The starting design was a 65-residue minibinder built around four β-strands, and it had no well-defined place on its target, a DUF1320 domain-containing protein. The structures and binding effects described here, however plausible, were computed and not measured.

Target sequence: MNIHYITLLNLSERPGLVELSQLVAQDGEMPVDANLLEVIINGGDVSSWLPDDVINANRAISRINESIADAEAEINGFLRQRGHRLPLVKVPRLLADWARIIVRYKLHRNRVSDEKSDPIVRDYKQVLGFLKLVADGKYSLGIDDALSVAGGVPQQTGPVRIFDMNTLRDFGR

Starting binder: SRKKYLVDATVELYKKDGNDYFTFINVYYDEDDGTYTIYEMTYEKDPDTGRWKPVSAKVEKKKAN

Modelled complex:
Amino acid sequence: MNIHYITLLNLSERPGLVELSQLVAQDGEMPVDANLLEVIINGGDVSSWLPDDVINANRAISRINESIADAEAEINGFLRQRGHRLPLVKVPRLLADWARIIVRYKLHRNRVSDEKSDPIVRDYKQVLGFLKLVADGKYSLGIDDALSVAGGVPQQTGPVRIFDMNTLRDFGR
Amino acid sequence: SRKKYLVDATVELYKKDGNDYFTFINVYYDEDDGTYTIYEMTYEKDPDTGRWKPVSAKVEKKKAN
């Protein structure tokens, strides 16, 4: 069972589909229509849209999902360095906020990413700084009872309900 | 709008019989009735114009139980 820190639905609510459409279409691409993204995400009828537009929108969604997976893998690297057992039983709200920032950066990175005053790059670097403090044991997520102990005995927190939809994919990984 | 949300999406590009194809599979969860709807759409590239045309659409509905 995979635990997600951030979902496409979460991103569609904040920062929203207009921003997502712009971030995904970096490097001179025309942005995918945010209205089309909304139709697709909500399971609406796309038959009135041009097939090329529908294809581009689905490719954009696939890129967003890949960026989510990459962001979560990056976070998990720091959590494993701290000694957290994965998947987490309880996902702190702060991890969702950090994952959102990392996803925005990963979608943005293929544009001009060297601007030091760029807020997306600055926010990402701040999150990395906090993740390094978590990995060093200098910043607590409030889940420290889930840490591995000397001798490898796992720790468990109380139940936190996280719905994981990956088991419905016939994707294989 | 509705309480139906895209929860998974996959995309595959491939060749078959010398033609280019694009297939996507989108999975939606309906909060109101607890069902999953799986759309599979396949497009074939027109070798003369280079534009994609839809050639298949499949839908399956499953209860989440």

## Step 1: Positions 26 and 52

The binder was modified through Asn26→Leu in strand 2 and Trp52→Tyr in strand 4, and its predicted affinity fell. The first edit removed a polar amide and the second shrank an aromatic ring. Neither design could be placed reliably on the target, so no contact explained the loss, and the starting sequence remained the working design.

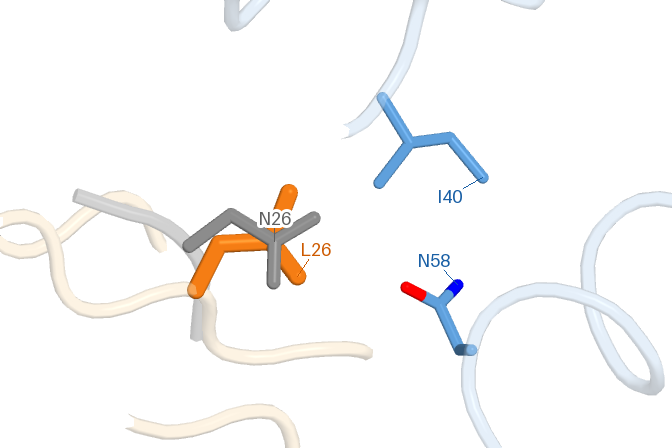
Asn26→Leu near target Ile40 and Asn58, with the old side chain in gray, the new one in orange and target residues in blue. Dashes in these pictures mark polar contacts in a single prediction; the description keeps to bonds found in a majority of the models.

## Step 2: Position 4

Lys4→Arg, in strand 1, tied with the working design in predicted binding. One long, positive side chain replaced another, and the binder's position stayed uncertain. The edit was not kept.

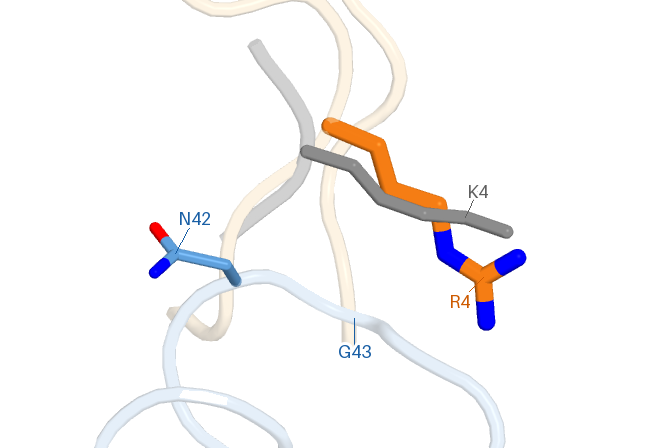
Lys4→Arg near target Asn42 and Gly43.

## Step 3: Positions 23 and 25

With Thr23→Arg and Ile25→Val in strand 2, the binder was predicted to outbind the working design by a wide margin. It now had a defined pose, yet neither new residue made steady contact with the target.

Side chains alternate between the two faces of a strand, and it was binder residues 22, 24, 26 and 28 that met the target. The edits therefore probably acted from the opposite face, perhaps by changing how the sheet folded, though their separate contributions were unknown. Both were carried forward.

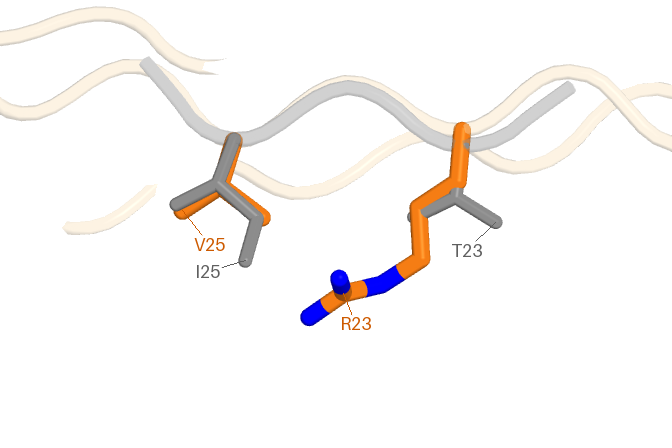
Thr23→Arg and Ile25→Val, with no target residue close enough to be drawn.

## Step 4: Position 4

Lys4→Arg was made on the new working design, and predicted affinity held steady. The lysine had only grazed target Ile41, Asn42 and Gly43, whereas the arginine lay against Asn42 and Gly43 and hydrogen-bonded to the Gly43 backbone. An added hydrogen bond may merely replace one with water, which could explain the lack of gain. Lys4 stayed.

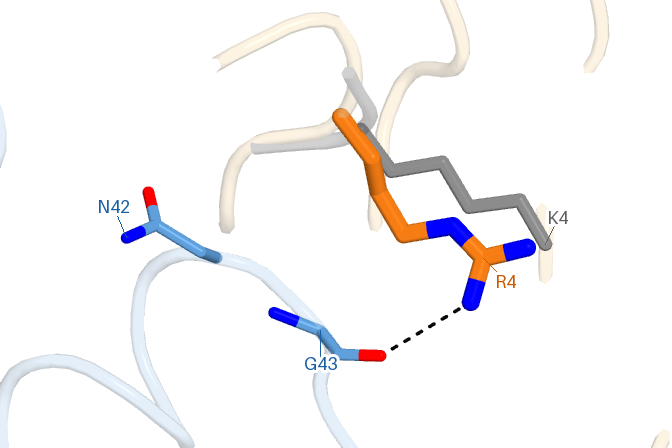
Lys4→Arg beside target Asn42 and Gly43.

## Step 5: Positions 6 and 39

Leu6→Lys in strand 1 and Tyr39→Arg in strand 3 left the variant far behind the working design in predicted binding. Binder Leu6 had rested on target Ile41 and Ile61, with a backbone-to-backbone hydrogen bond to Ile41, while binder Tyr39 had only brushed target Val46. The variant had no dependable pose. Placing a charge against the isoleucines was the likelier cause, but the pair could not establish that, and both edits were dropped.

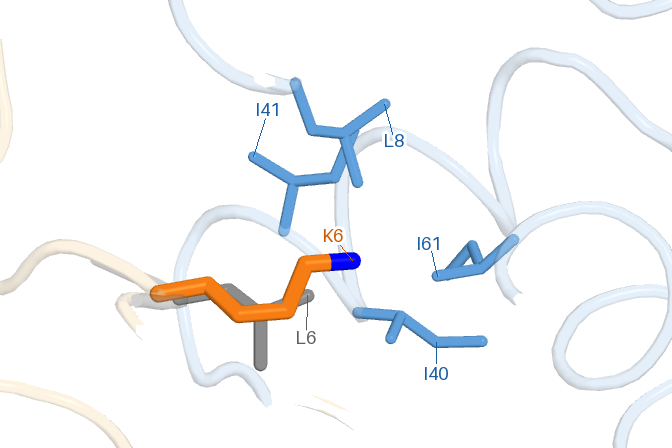
Leu6→Lys, laid onto the earlier pose, near target Leu8, Ile40, Ile41 and Ile61.

## Step 6: Position 28

With Tyr28→Leu in strand 2, the binder was predicted to underperform the working design by a large margin. The tyrosine had packed against target Ile40 and Gly43 and hydrogen-bonded to the Ile40 backbone. The leucine lay against Asn42 and Gly43 in a shifted pose, without the Ile40 contacts. Leucine has neither tyrosine's reach nor its hydroxyl, and either could have mattered. Tyr28 was retained.

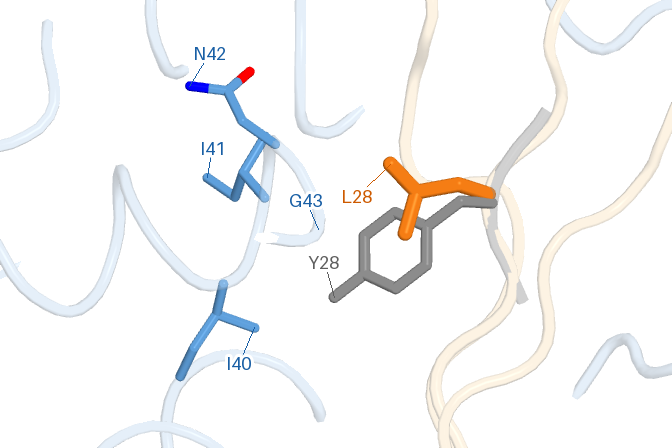
Tyr28→Leu near target Ile40, Ile41, Asn42 and Gly43, with the old binder laid onto the new pose.

## Step 7: Position 26

The binder was modified through Asn26→Ala, and its computed affinity fell steeply. Binder Asn26 had hydrogen-bonded to target Asn58, a natural pairing because each amide can both donate and accept. Alanine's methyl group can do neither, and the variant could no longer be placed with confidence. This small polar contact seemed to help locate the whole sheet, and the asparagine stayed.

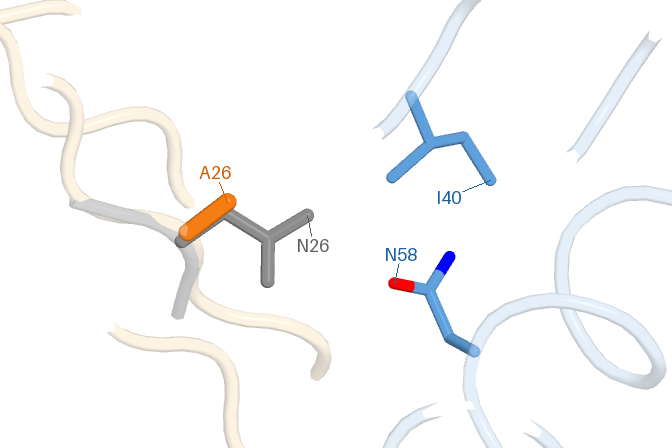
Asn26→Ala, laid onto the earlier pose, near target Ile40 and Asn58.

## Step 8: Positions 24 and 43

Phe24→Asn in strand 2 and Tyr43→Asp in strand 3 gave the working design a large advantage in predicted binding. Binder Phe24 had covered target Val54 and Asn58, and binder Tyr43 had covered target Pro51 and Ile55. The variant lost its defined pose. Short polar side chains are poor substitutes for rings on such a largely nonpolar helix surface, though the loss could not be divided between the edits. Neither was kept.

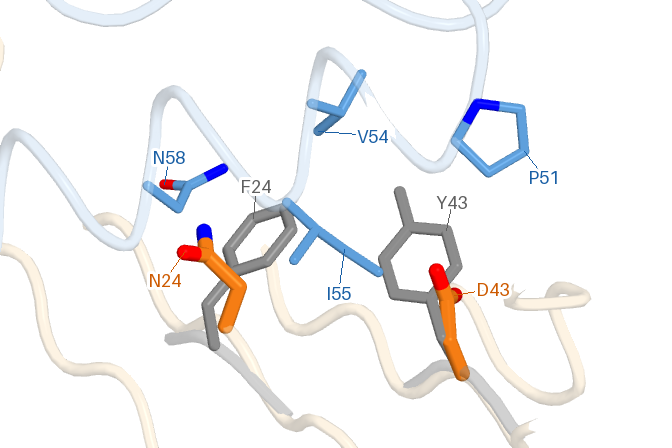
Tyr43→Asp and Phe24→Asn, laid onto the earlier pose, near target Pro51, Val54, Ile55 and Asn58.

## Step 9: Positions 11 and 24

With Val11→Phe in strand 1 and Phe24→Trp in strand 2, the binder was expected to bind far more weakly than the working design. Binder Val11 had sat against target Asn58 and Ser62, close to where binder Phe24 met Val54 and Asn58. With both side chains enlarged, no reliable placement emerged. Crowding around target Asn58 was a plausible reason, but either edit might have been responsible, and both were discarded.

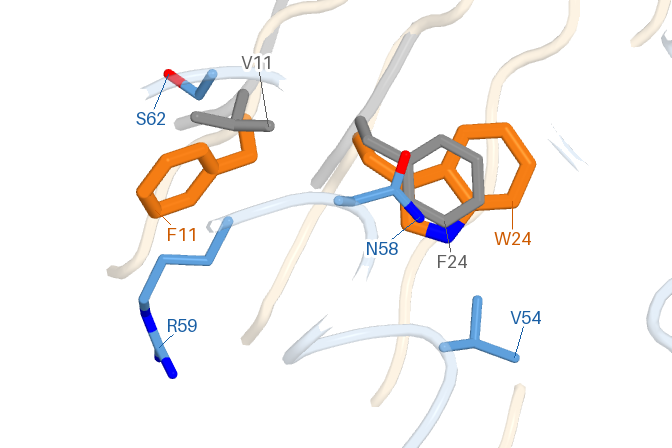
Val11→Phe and Phe24→Trp near target Val54, Asn58, Arg59 and Ser62.

## Step 10: Position 52

The binder was modified through Trp52→Lys, and its predicted affinity dropped sharply. The tryptophan had packed against target Ile55 and made a backbone hydrogen bond to target Asp52. A lysine might have seemed a good partner for that aspartate, but the variant's position became uncertain. The broad ring was probably worth more than a complementary charge, and it was retained.

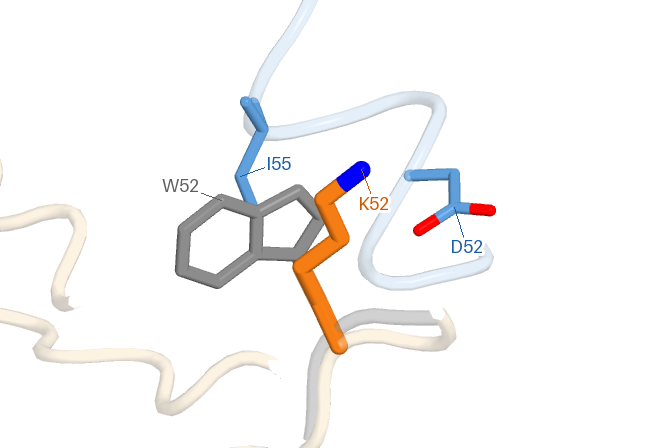
Trp52→Lys, laid onto the earlier pose, near target Asp52 and Ile55.

## Step 11: Position 22

Phe22→Ser, in strand 2, lost heavily to the working design in modelled binding. The phenylalanine had spread across target Ile55, Asn58 and Arg59, while the serine hardly reached Ile55. The binder still had a pose, so the lost packing could be seen directly: serine was apparently too small to cover this stretch of helix. Phe22 stayed.

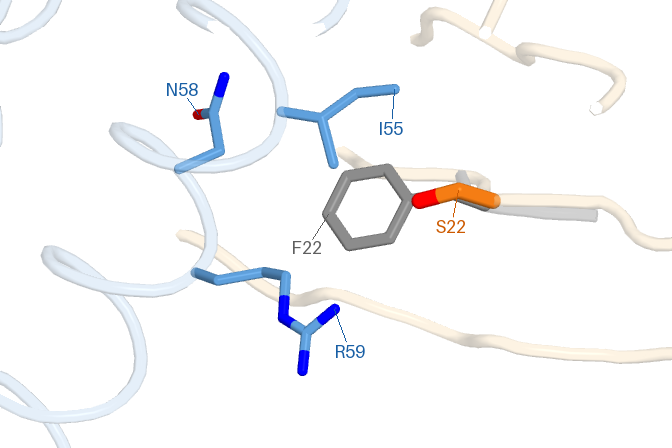
Phe22→Ser near target Ile55, Asn58 and Arg59.

## Step 12: Position 26

With Asn26→Trp in place, the binder was predicted to fall far short of the working design. The hydrogen bond to target Asn58 gave way to a model with no settled pose, and the edit was dropped. Tiny alanine and bulky tryptophan had now both fared badly here, as had the early pair containing leucine. The position seemed to need a compact polar group more than any amount of nonpolar surface.

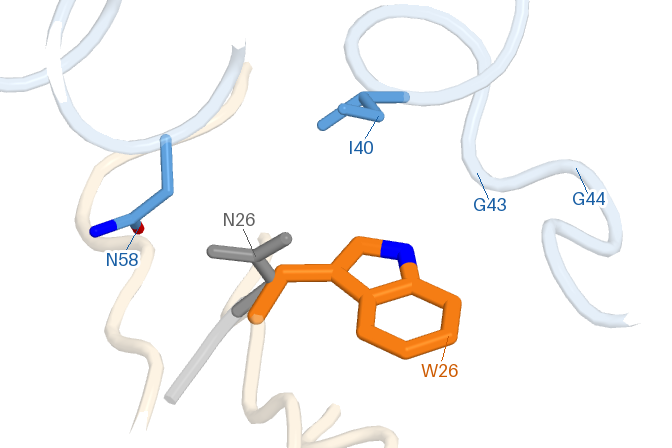
Asn26→Trp near target Ile40, Gly43, Gly44 and Asn58.

## Step 13: Position 3

The binder was modified through Lys3→Ala, in the loop before strand 1, and its predicted affinity was essentially unchanged. Neither residue touched the target consistently. The pose shifted, however, and binder Arg51 lost a salt bridge to target Asp52, which suggested that this charge pair contributed little. The edit was not adopted.

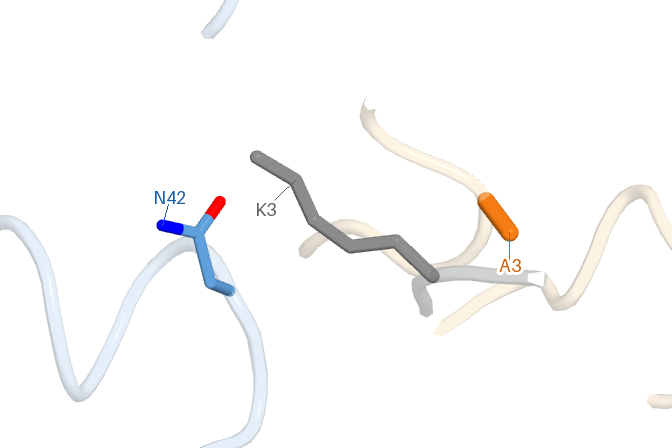
Lys3→Ala near target Asn42.

## Step 14: Position 6

Leu6→Glu put the variant at a large disadvantage to the working design in predicted binding. The leucine had packed on target Ile41 and Ile61 and shared a backbone hydrogen bond with Ile41; with glutamate, the binder had no trustworthy pose. Unlike step 5, this step isolated position 6. A charge of either sign is costly to bury against isoleucines, an explanation that fitted both results. Leu6 stayed.

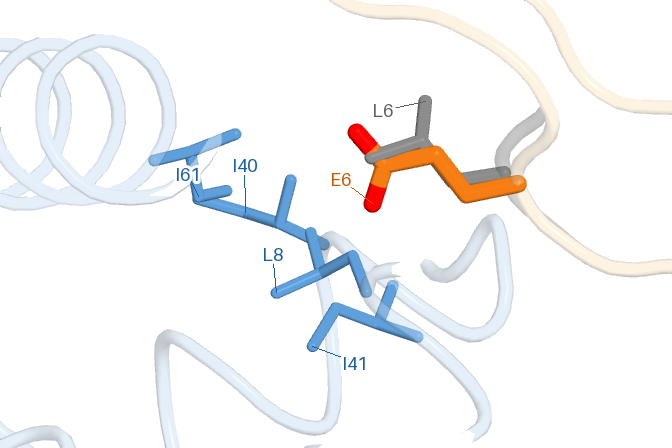
Leu6→Glu, laid onto the earlier pose, near target Leu8, Ile40, Ile41 and Ile61.

## Step 15: Position 43

With Tyr43→Phe in place, the binder was predicted to outbind the working design. The tyrosine had packed against target Pro51 and Ile55, and the phenylalanine kept those contacts while also reaching Val54. Removing the hydroxyl probably let the ring settle more fully onto this nonpolar patch, in keeping with the poor showing of the aspartate-containing pair in step 8. The edit was carried forward.

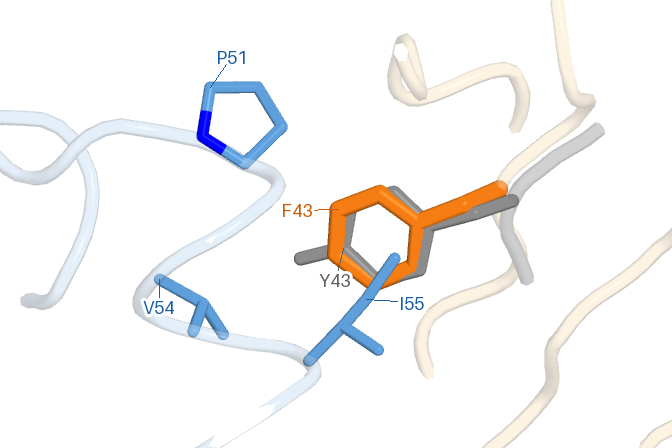
Tyr43→Phe beside target Pro51, Val54 and Ile55.

## Step 16: Positions 2 and 52

The binder was modified through Arg2→Asp in the N-terminal loop and Trp52→Tyr, and its computed affinity fell. Position 2 had no steady contact before or after. Binder Tyr52 packed on target Ile55 as the tryptophan had, and showed a backbone hydrogen bond to target Asp52 that the working design's model lacked. The contacts thus did not explain the decline, which could have come from the smaller ring or the reversed charge. Neither edit was kept.

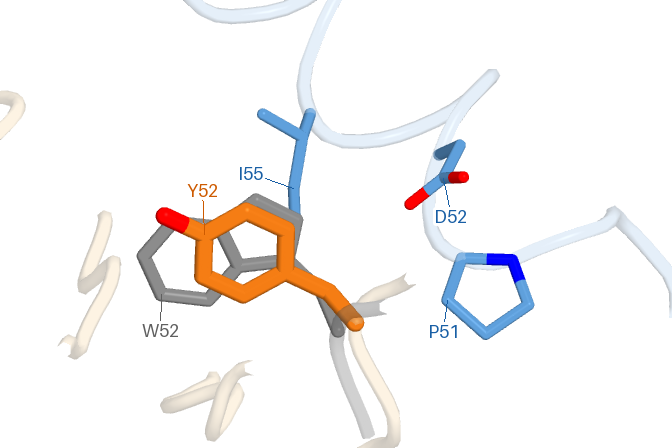
Trp52→Tyr near target Pro51, Asp52 and Ile55.

## Step 17: Position 5

Tyr5→His, in strand 1, drew level with the working design in predicted binding. Both rings packed against target Leu9, so the smaller, more polar histidine apparently served this contact about as well. With nothing gained, Tyr5 stayed.

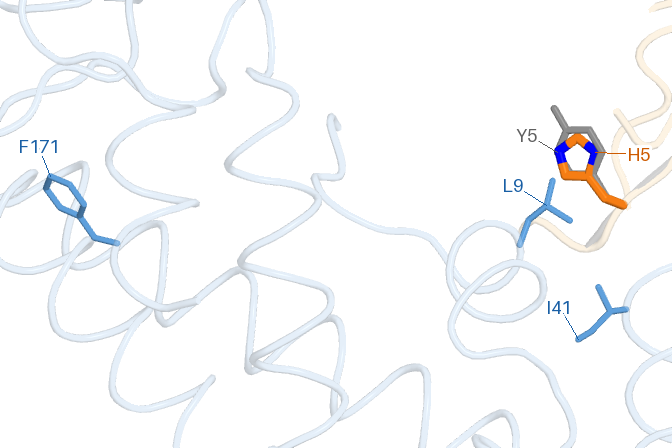
Tyr5→His near target Leu9, Ile41 and Phe171.

## Step 18: Position 34

With Gly34→Asp in strand 3, the binder was predicted to match the working design. Neither residue had a lasting contact with the target, and the new charge presumably faced solvent. The edit was left behind.

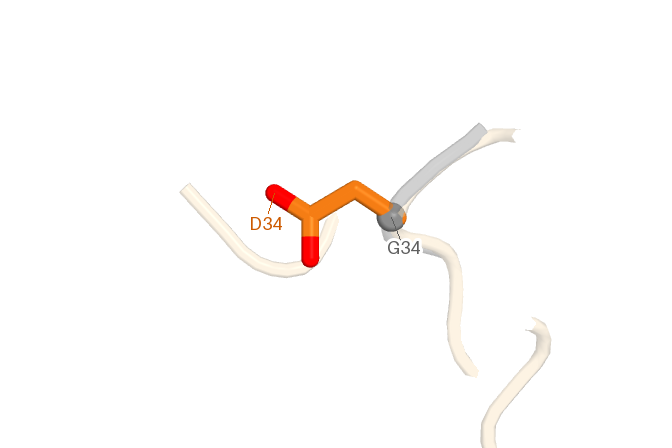
Gly34→Asp, with no target residue close enough to be drawn.

## Step 19: Position 10

The binder was modified through Thr10→Asp in strand 1, and its predicted affinity rose. Neither the threonine nor the aspartate contacted the target steadily, so the contacts offered no explanation. An effect on the binder's own conformation or overall charge was possible but untested. The edit was kept.

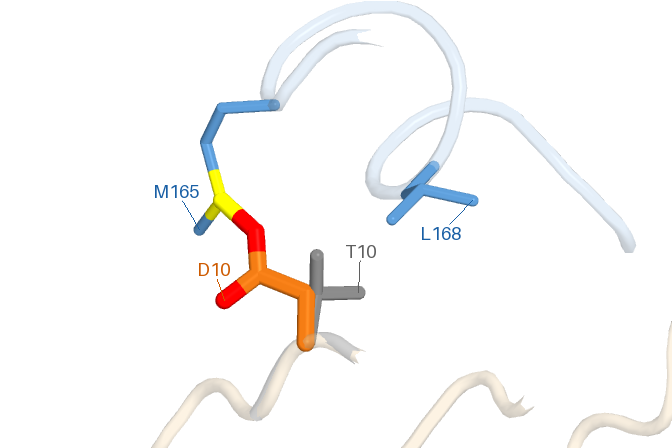
Thr10→Asp near target Met165 and Leu168, with the old binder laid onto the new pose.

## The design and its target

The best design overall carried Thr10→Asp, Thr23→Arg, Ile25→Val and Tyr43→Phe. It had a confidently modelled interface and was predicted to bind far better than the start.

Final binder: SRKKYLVDADVELYKKDGNDYFRFVNVYYDEDDGTYTIYEMTFEKDPDTGRWKPVSAKVEKKKAN

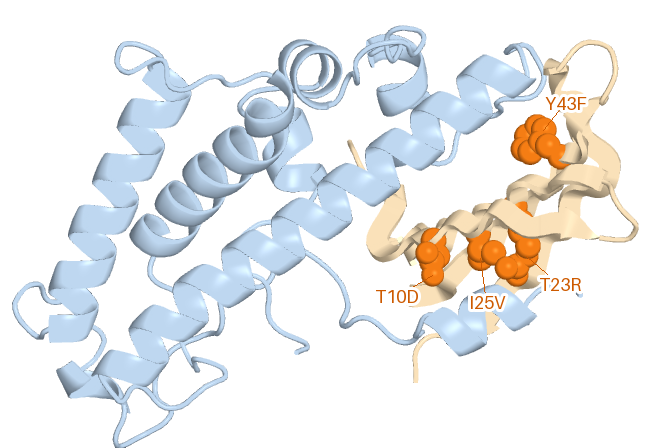
The whole final complex, with the target in pale blue, the binder in pale orange and the side chains that differ from the start as orange spheres.

The predictions favored a binder that covered the target's helical surface from Pro51 to Ser62 with rings: Phe22 over Ile55, Asn58 and Arg59, Phe24 over Val54 and Asn58, Phe43 over Pro51, Val54 and Ile55, and Trp52 on Ile55. Binder Val11 and Pro54 added compact nonpolar contacts, and binder Asn26 supplied a small hydrogen-bonding partner for target Asn58. The support for Val11 and Phe24 came only from paired edits, and Pro54 was never varied.

Around target Ile40 to Gly43, the predictions favored a nonpolar Leu6 against Ile41 and Ile61, and a Tyr28 able to reach the Ile40 backbone. Binder Tyr5 and Arg2 both met target Leu9, with Arg2 also hydrogen-bonding to target Asn42, but positions 3 to 5 tolerated the edits tried. Off the interface, the models preferred Asp10 and the Arg23 and Val25 pair.

They disfavored charge at binder positions 6 and 52, smaller replacements for the rings at 22 and 28, nonpolar residues at 26, and enlarging 11 and 24 together. For predicted affinity, well-fitted nonpolar packing with a few precisely placed hydrogen bonds counted for more than extra polar contacts at the rim.